Side-chain swaps in a minibinder against 5-carboxymethyl-2-hydroxymuconate isomerase

Our target is 5-carboxymethyl-2-hydroxymuconate isomerase from Betaproteobacteria, taken here as this sequence: MPHLNIEYSKNLSGFNPRLALQQLNNALIESGHFVEGDIQSRAIGFDDFLIGNVDEGRAFIHIKLRLLSGRSAEVKKSLSDALIQALKIDNPQQLNISIRAEIIDIDRGSYGSKNVAS

Our starting design is a minibinder of 94 residues: QDYSELRAAAEQPNAYGEVEIDLAGKAGTYPVIRVDFDGAHAFIRYASKEPIPAEAKVIARFRVASLEYLADAEVVEDEPDRKIVAILRMVRLN

Backbone model:
């Protein structure tokens, strides 16, 4: 069950987090590793952020994908690469934007799930 | 791979039966929860408490409505009570 989070600095005035979620979910769908409806993603922007000790000209976007453990390092690397490549960023402010993706194993023995069907 | 026939069969009432999952010559039979499609991909979700390694290659034999299929598939999800395999290729048996 994949969970995707985008964390970003709010100084990215041209960044559309809703569009970014769509781009990243499409990349996960195209990977063939996930059922489309199982992908759950969200974004949160930060008003207060600091990169090093400089207050201007820097920005970040951090992608986290959590999935049940057991996939190979090769598959996980391919997913992080696909997420980075799928993210299309306009930089009209000419910021130094740090973009990172990480893949995080969920402990399968303690993972709980429930569905409420309509 | 063209999934249009399988997709149409999956829309019929009471379409799902069981899937036989064969991993390296050891087979089990499990209820199909549903089949999912995303354009280029098709997936079988089935009820099982038997652990199965992610990325394992399996042979799946399953029936949807009146259609019977044999597929090469790969495990993409191993939840405690349900599993998902991605169909790599399939042939209709009937």
């Amino acid at each position: 069950m994949p969970h995707l989070n985008i964390e970003y600095s709010k100084n990215l005035s041209g960044f559309n987090p809703r569009l970014a979620l769509q781009q990243l979910n499409n990349a996960l769908i195209e990977s063939g590793h996930f059922v489309e409806g199982d992908i759950q993603s969200r974004a949160i922007g930060f008003d207060d952020f600091l990169i090093g000790n400089v207050d201007e000209g820097r920005a970040f976007i951090h992608i986290k994908l959590r999935l049940l453990s057991g996939r190979s390092a090769e598959v996980k690397k391919s997913l992080s690469d696909a997420l980075i490549q799928a993210l299309k960023i306009d930089n009209p402010q000419q910021l130094n934007i740090s973009i990172r993706a990480e893949i995080i194993d969920i402990d399968r023995g303690s993972y709980g799930s429930k569905n409420v069907a309509s | 791979q063209d999934y249009s026939e399988l997709r149409a069969a999956a829309e019929q009432p009471n379409a799902y039966g069981e899937v036989e999952i064969d991993l390296a010559g050891k087979a089990g039979t499990y209820p199909v929860i549903r089949v999912d499609f995303d354009g280029a991909h098709a997936f079988i979700r089935y009820a099982s408490k038997e652990p199965i390694p992610a990325e394992a290659k399996v042979i799946a034999r399953f029936r949807v409505a009146s259609l019977e299929y044999l597929a090469d598939a790969e495990v993409v999800e191993d939840e405690p009570d349900r599993k998902i395999v991605a169909i790599l290729r399939m042939v209709r048996l009937n």

Let's look at the site. One patch of the target runs from Ile29 to Asp38 and includes a loop of Gly32, His33, Phe34 and Val35. The binder faces it with strand residues 36, 38, 41, 43, 45 and 84. A second patch takes in the target's Met1, Arg71, Ser72, Val75 and Arg108, and meets binder residues 55 and 76 to 78. Both chains have an Asp38, so I'll say which I mean.

Every structure and outcome here is computed, with no binding measurement behind it. At each step we compare a variant with the best design so far, which I'll call the template.

We begin with Asp78Trp. The binder's Asp78, on strand 6, lies against target Arg108, forming a salt bridge and a backbone hydrogen bond. A quick pass over the prediction says this swap hurts binding badly. The variant has no reliable docked position, plausibly because a bulky, neutral ring cannot replace the charge pair. We keep the template.

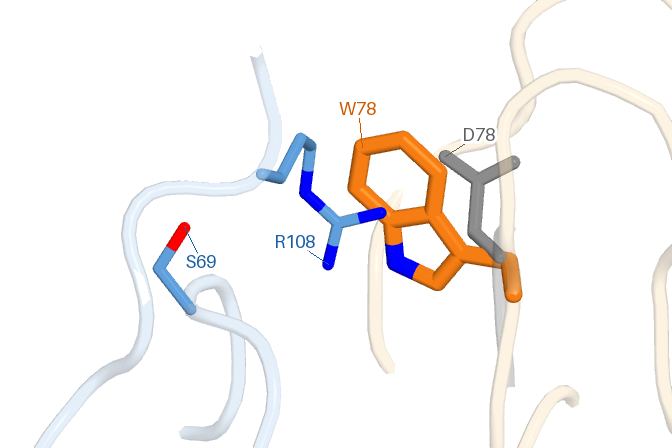
Asp78Trp is laid onto the template's pose near target Ser69 and Arg108, with the old side chain gray, the new one orange and target residues blue. Throughout, dashed lines are the polar contacts of just the one model drawn; some don't hold up in repeat predictions, and the text doesn't count them.

Asp78Gly removes the same side chain that pairs with target Arg108. This variant's affinity is estimated to be far lower than the template's, and its placement is uncertain. With both a large and a tiny replacement failing, the lost carboxylate is the likely common cause, though glycine may also loosen the strand.

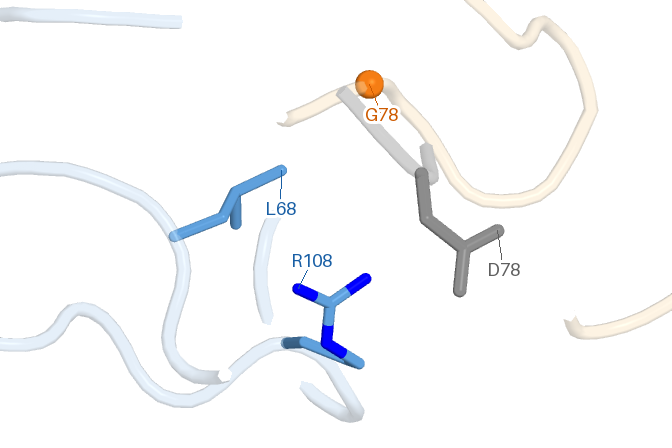
Asp78Gly is overlaid on the template's pose beside target Leu68 and Arg108.

Now a pair on strand 4, Phe43Ile + Arg45Met. The binder's Phe43 rests on target Gly32, Phe34 and Val35, while its Arg45 forms a salt bridge with target Asp38. Owing to these swaps, the modelled complex weakens sharply, and no clear binding arrangement emerges. A flat ring and a charge go together, so this step cannot tell us which matters.

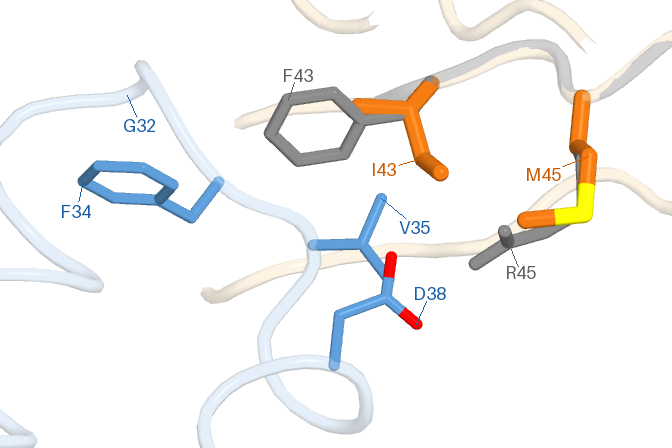
Phe43Ile + Arg45Met is overlaid on the template's pose with target Gly32, Phe34, Val35 and Asp38.

On strand 3 we have Asp38Pro, where the binder's aspartate leans on target Ile29. If this swap is made, binding is predicted to be much poorer. We get no trustworthy contacts to inspect, but proline restricts the backbone and lacks an amide hydrogen, so it may distort the strand.

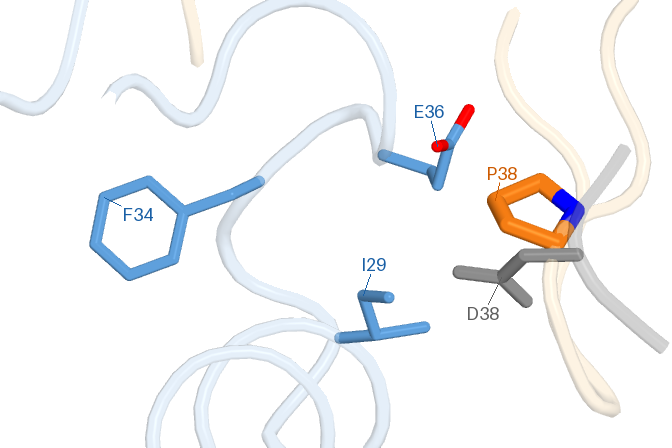
The binder's Asp38Pro is shown with target Ile29, Phe34 and Glu36.

Arg82Lys changes a binder residue on strand 7 that only grazes target Asn115. At a glance, the swap seems to hurt predicted binding severely. The variant cannot be placed with any assurance. Since the charge is kept and the arginine touches so little, the contacts don't explain this result.

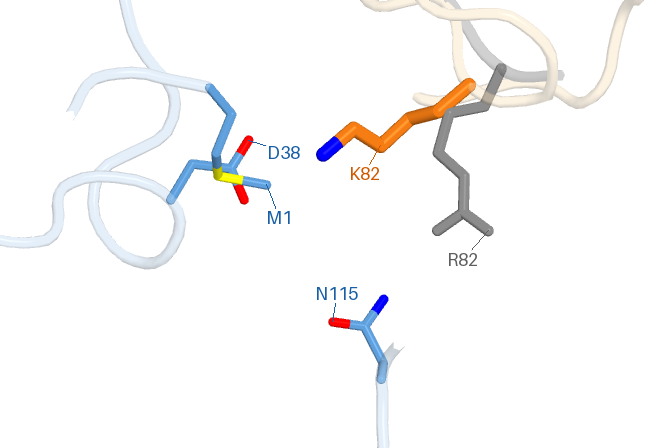
Arg82Lys is overlaid on the template's pose near target Met1, Asp38 and Asn115.

Phe43Arg takes us back to the binder's ring over target Gly32, Phe34 and Val35. The estimated affinity falls far below that of the template, with no dependable docking. Presumably a flexible, charged side chain is a poor partner for this largely nonpolar stretch, where it would have to shed water with little in return.

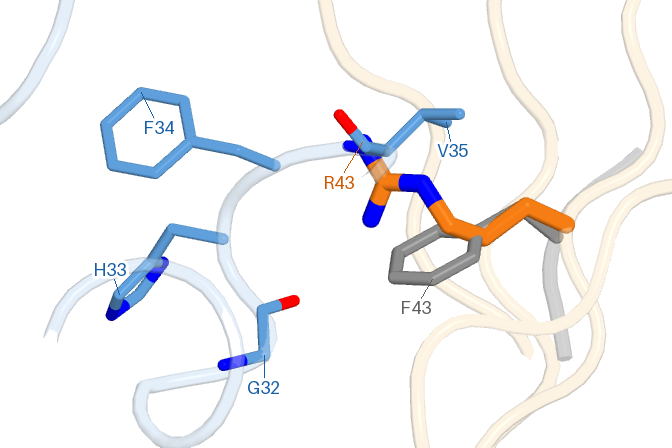
Phe43Arg is overlaid on the template's pose against target Gly32, His33, Phe34 and Val35.

Phe43Tyr adds a hydroxyl to the ring that covers those same three target residues. Owing to this addition, the complex is predicted to weaken greatly. Its geometry is unresolved, but an aromatic ring alone is evidently not enough. There may be no room, or no hydrogen-bond partner, for a polar tip.

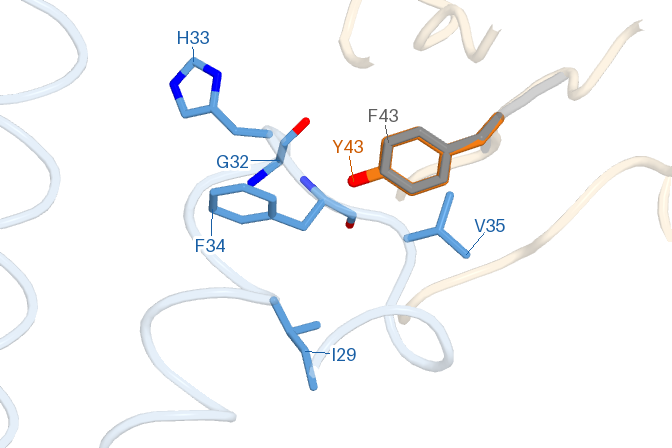
Phe43Tyr is overlaid on the template's pose with target Ile29 and Gly32 through Val35.

Over at the second patch, consider Glu55Asp. The binder's Glu55, on strand 5, nestles against target Arg71, Ser72 and Val75, and hydrogen-bonds to both the backbone and the side chain of that serine. If we make the swap, binding is expected to be far poorer. No convincing fit is found, and a reasonable guess is that aspartate, one carbon shorter, cannot reach the serine.

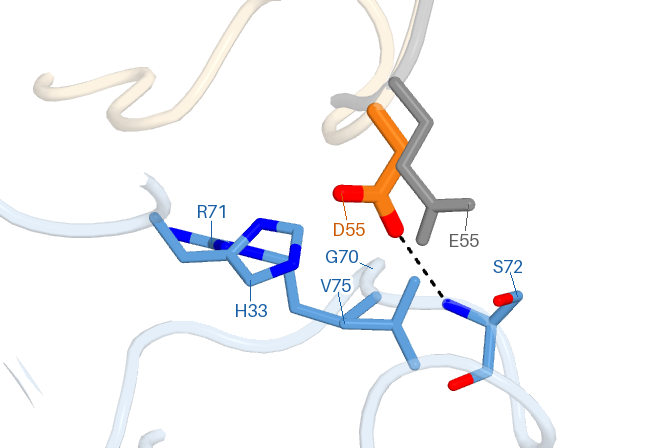
Glu55Asp is shown among target His33, Gly70, Arg71, Ser72 and Val75.

Glu55Gln keeps the length of the side chain that reaches target Ser72 and turns its acid into an amide. A quick reading of the prediction shows heavy damage to binding, again without a settled placement. Together, the two swaps suggest that this spot needs both the reach of glutamate and its charged, hydrogen-bond-accepting end. Our template is still the starting design.

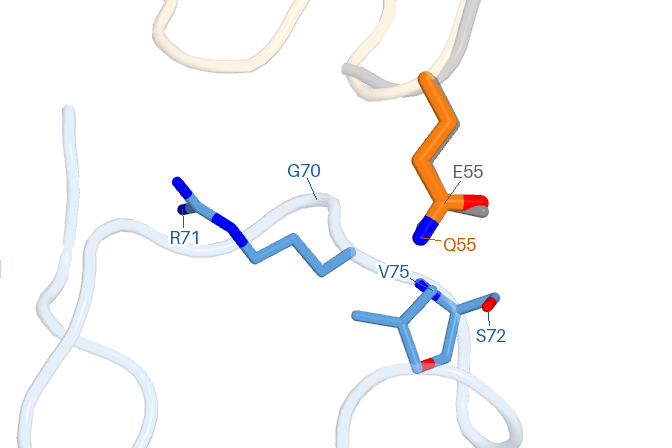
Glu55Gln is overlaid on the template's pose near target Gly70, Arg71, Ser72 and Val75.

The next step is Asp36Ala + Ala86Arg. The binder's Asp36, on strand 3, sits against target Val35, and its Ala86, on strand 7, just brushes target Gly32. This variant's affinity is estimated to be higher than the template's. Ala36 keeps the valine contact, while Arg86 lies along the glycine and hydrogen-bonds to its backbone. Binder Glu79 also meets target Leu68. Taking a charge away from a nonpolar neighbor could help, as could the new bond, but we cannot separate them. Both swaps enter the template.

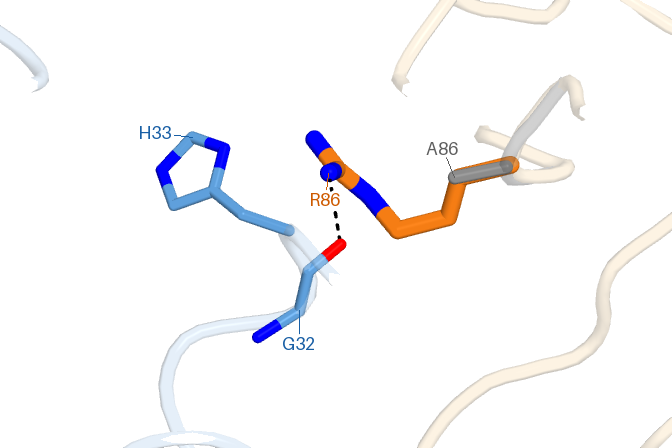
Ala86Arg is shown beside target Gly32 and His33.

Arg45Ser replaces the binder arginine that pairs with target Asp38. With this swap, the modelled complex holds about as well as before. Ser45 makes no lasting contact. The binder's Asp38 shifts from target Ile29 to target Glu36, gaining a hydrogen bond to its backbone but approaching a like charge, and binder Glu79 leaves target Leu68. The salt bridge looks dispensable here, or its loss is offset. The template retains Arg45.

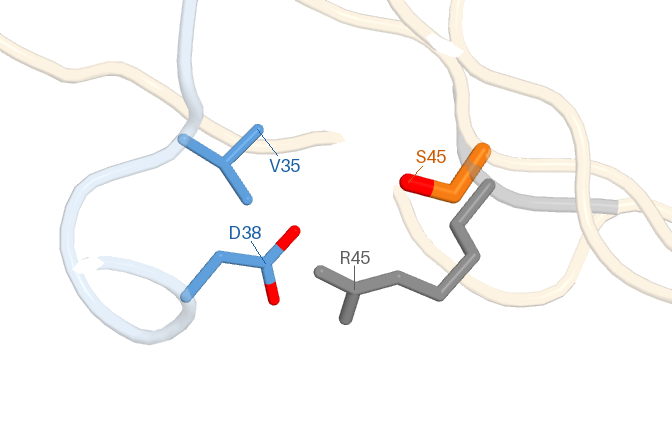
Arg45Ser is shown with target Val35 and Asp38.

Phe43Trp puts a double ring where the binder's phenylalanine meets target Gly32, Phe34 and Val35. If it is made, predicted binding is much poorer, and the binder finds no well-defined seat. Tryptophan may simply be too large. Alongside the other swaps here, that suggests a close fit to phenylalanine's shape and nonpolar character.

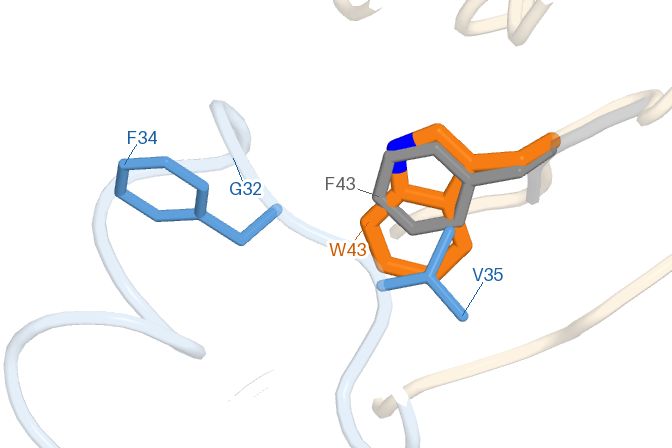
Phe43Trp is shown against target Gly32, Phe34 and Val35.

Asp38Ser revisits the binder aspartate that touches target Ile29. On a quick pass, the swap seems to help computed binding. Ser38 trades that contact for target Val35 and Glu36, and hydrogen-bonds to the glutamate's backbone. Binder His41 goes from resting on target Glu30 to bonding with its backbone, while binder Glu79 loses target Leu68. A small, neutral side chain probably approaches this acidic stretch more easily, without proline's backbone constraint. We carry Ser38 forward.

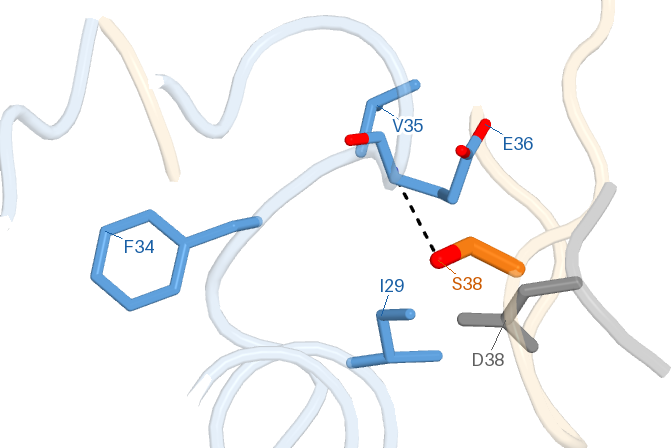
The binder's Asp38Ser is shown with target Ile29, Phe34, Val35 and Glu36.

Now take Ala40Gly + Arg86Glu. The binder's Ala40, in a loop, hardly reaches target Glu30, and its Arg86 bonds to the backbone of target Gly32. Affinity is estimated to be far lower than the template's, and no credible complex forms. Glutamate cannot donate arginine's hydrogen bond, and glycine may make the loop too mobile; either or both could be responsible. Neither is kept.

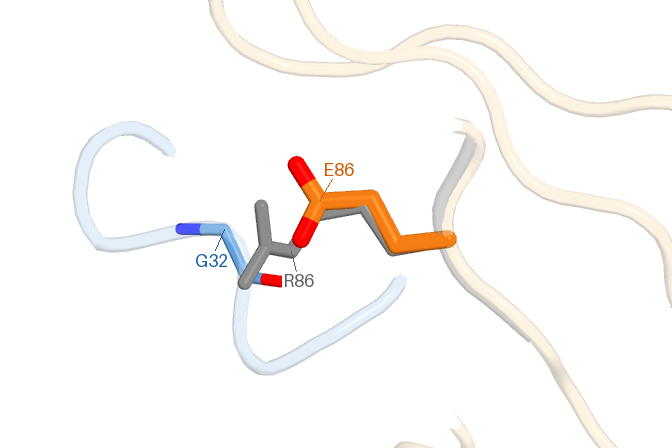
Arg86Glu is overlaid on the template's pose beside target Gly32.

Ala54Leu alters a binder loop residue that skims target Gly70 and Arg71. Owing to this swap, the predicted complex strengthens. Leucine now presses against both residues, and its longer, nonpolar side chain likely fills space that alanine leaves open. Leu54 joins the template.

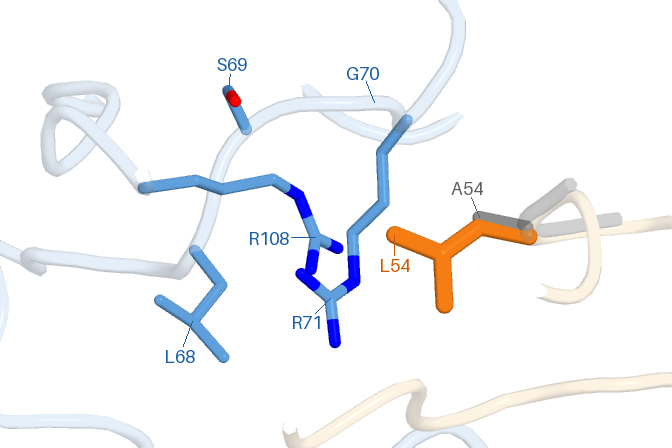
Ala54Leu is shown near target Leu68, Ser69, Gly70, Arg71 and Arg108.

Arg82Glu reverses the charge of a binder residue that, in this template, has only glancing contact with target Met1 and Asn115. If the swap is made, binding is expected to be better. Glu82 itself scarcely meets the asparagine, but binder Glu79 now settles against target Leu68 and Tyr111, hydrogen-bonds to the tyrosine, and is no longer close to the like charge of target Asp38. The benefit may therefore be indirect, though it leaves the earlier lysine result unexplained. We adopt Glu82.

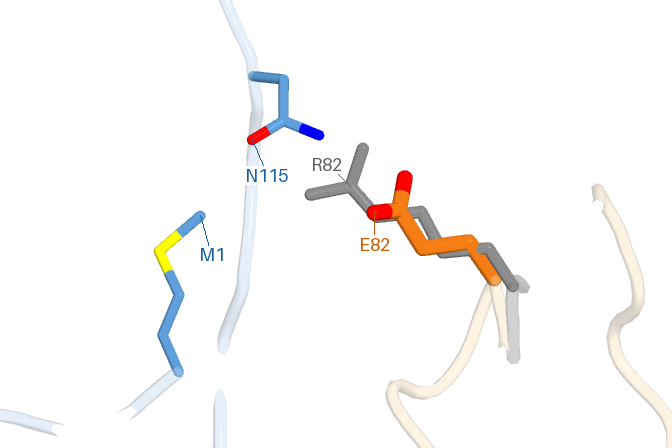
Arg82Glu is shown with target Met1 and Asn115.

Also on strand 7 is Ile84Met, where the binder's isoleucine rests on target Val35. A first look at the prediction says it hurts binding a great deal. Methionine still touches the valine, but binder Glu77 loses its salt bridge to target Arg71 and comes near the negative charge of target Asp38. Binder Glu79 also lets go of target Tyr111. Perhaps the stiffer, branched isoleucine holds the sheet in a position that those contacts depend on. Ile84 stays.

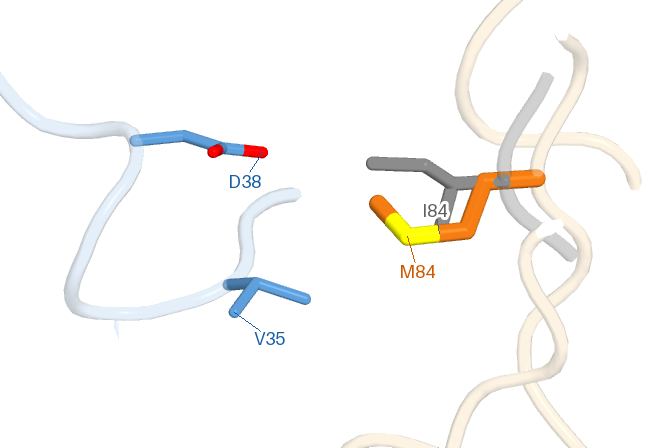
Ile84Met is shown beside target Val35 and Asp38.

Glu79Ile changes a binder residue on strand 6 that contacts target Leu68 and Tyr111, with hydrogen bonds to that tyrosine and to the backbone of target Met1. The variant's affinity is estimated to be lower than the template's. Isoleucine only brushes Met1 and Leu68, while binder Ala36 loses target Val35 and binder Pro80 loses target Tyr111. The position seems to need glutamate's reach and polar end, so we keep Glu79.

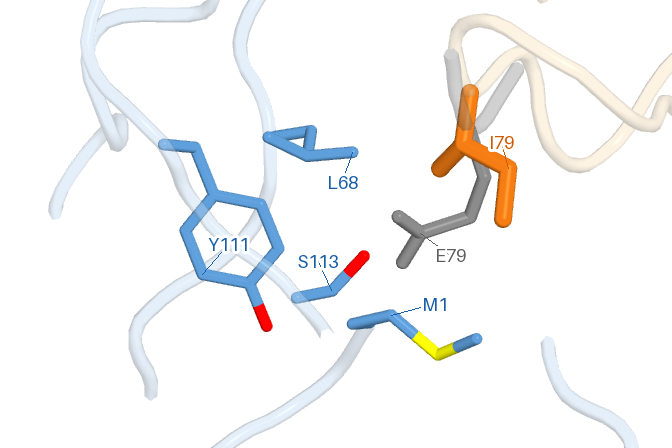
Glu79Ile is shown among target Met1, Leu68, Tyr111 and Ser113.

That leaves Asp36Ala + Asp38Ser + Ala54Leu + Arg82Glu + Ala86Arg as the best of the series. It is predicted to bind far better than the start, with a confidently modelled interface.

Here is its sequence: QDYSELRAAAEQPNAYGEVEIDLAGKAGTYPVIRVAFSGAHAFIRYASKEPIPLEAKVIARFRVASLEYLADAEVVEDEPDEKIVRILRMVRLN

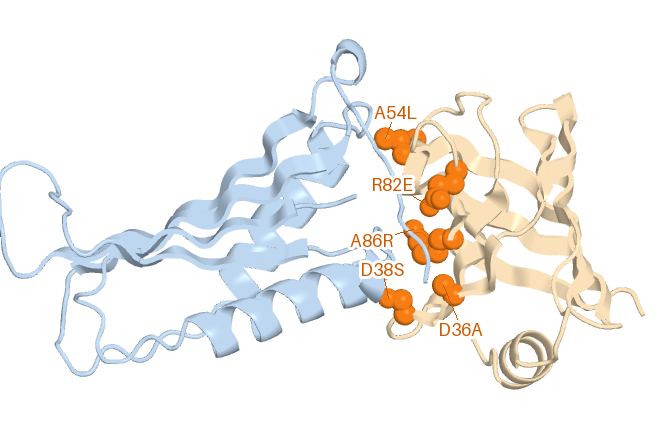
The whole final complex shows the target in pale blue and the binder in pale orange, with side chains that differ from the start as orange spheres.

So what does this target want from a binder? Around its Gly32 to Val35 loop, the predictions favor closely fitted nonpolar side chains, with phenylalanine at binder position 43 and isoleucine at 84. Beside them they favor hydrogen bonds to the target's backbone from the binder's Ser38, His41 and Arg86, remembering that Arg86 and Ala36 are supported only as a pair. The salt bridge from binder position 45 appears optional.

At the second patch, the predictions favor acidic binder residues: Glu55 for target Ser72, Glu77 for target Arg71, Asp78 for target Arg108, and Glu79 for target Met1 and Tyr111, although Glu77 is never itself swapped. They also prefer leucine at binder position 54 for packing, and glutamate at 82, apparently for its effect on nearby contacts.

What they disfavor in the binder is a larger or more polar residue at 43, proline at 38, methionine at 84, lysine at 82, a shorter side chain at 55, and loss of the acid at 55, 78 or 79. Against this target, even a swap that looks conservative can carry a large predicted cost.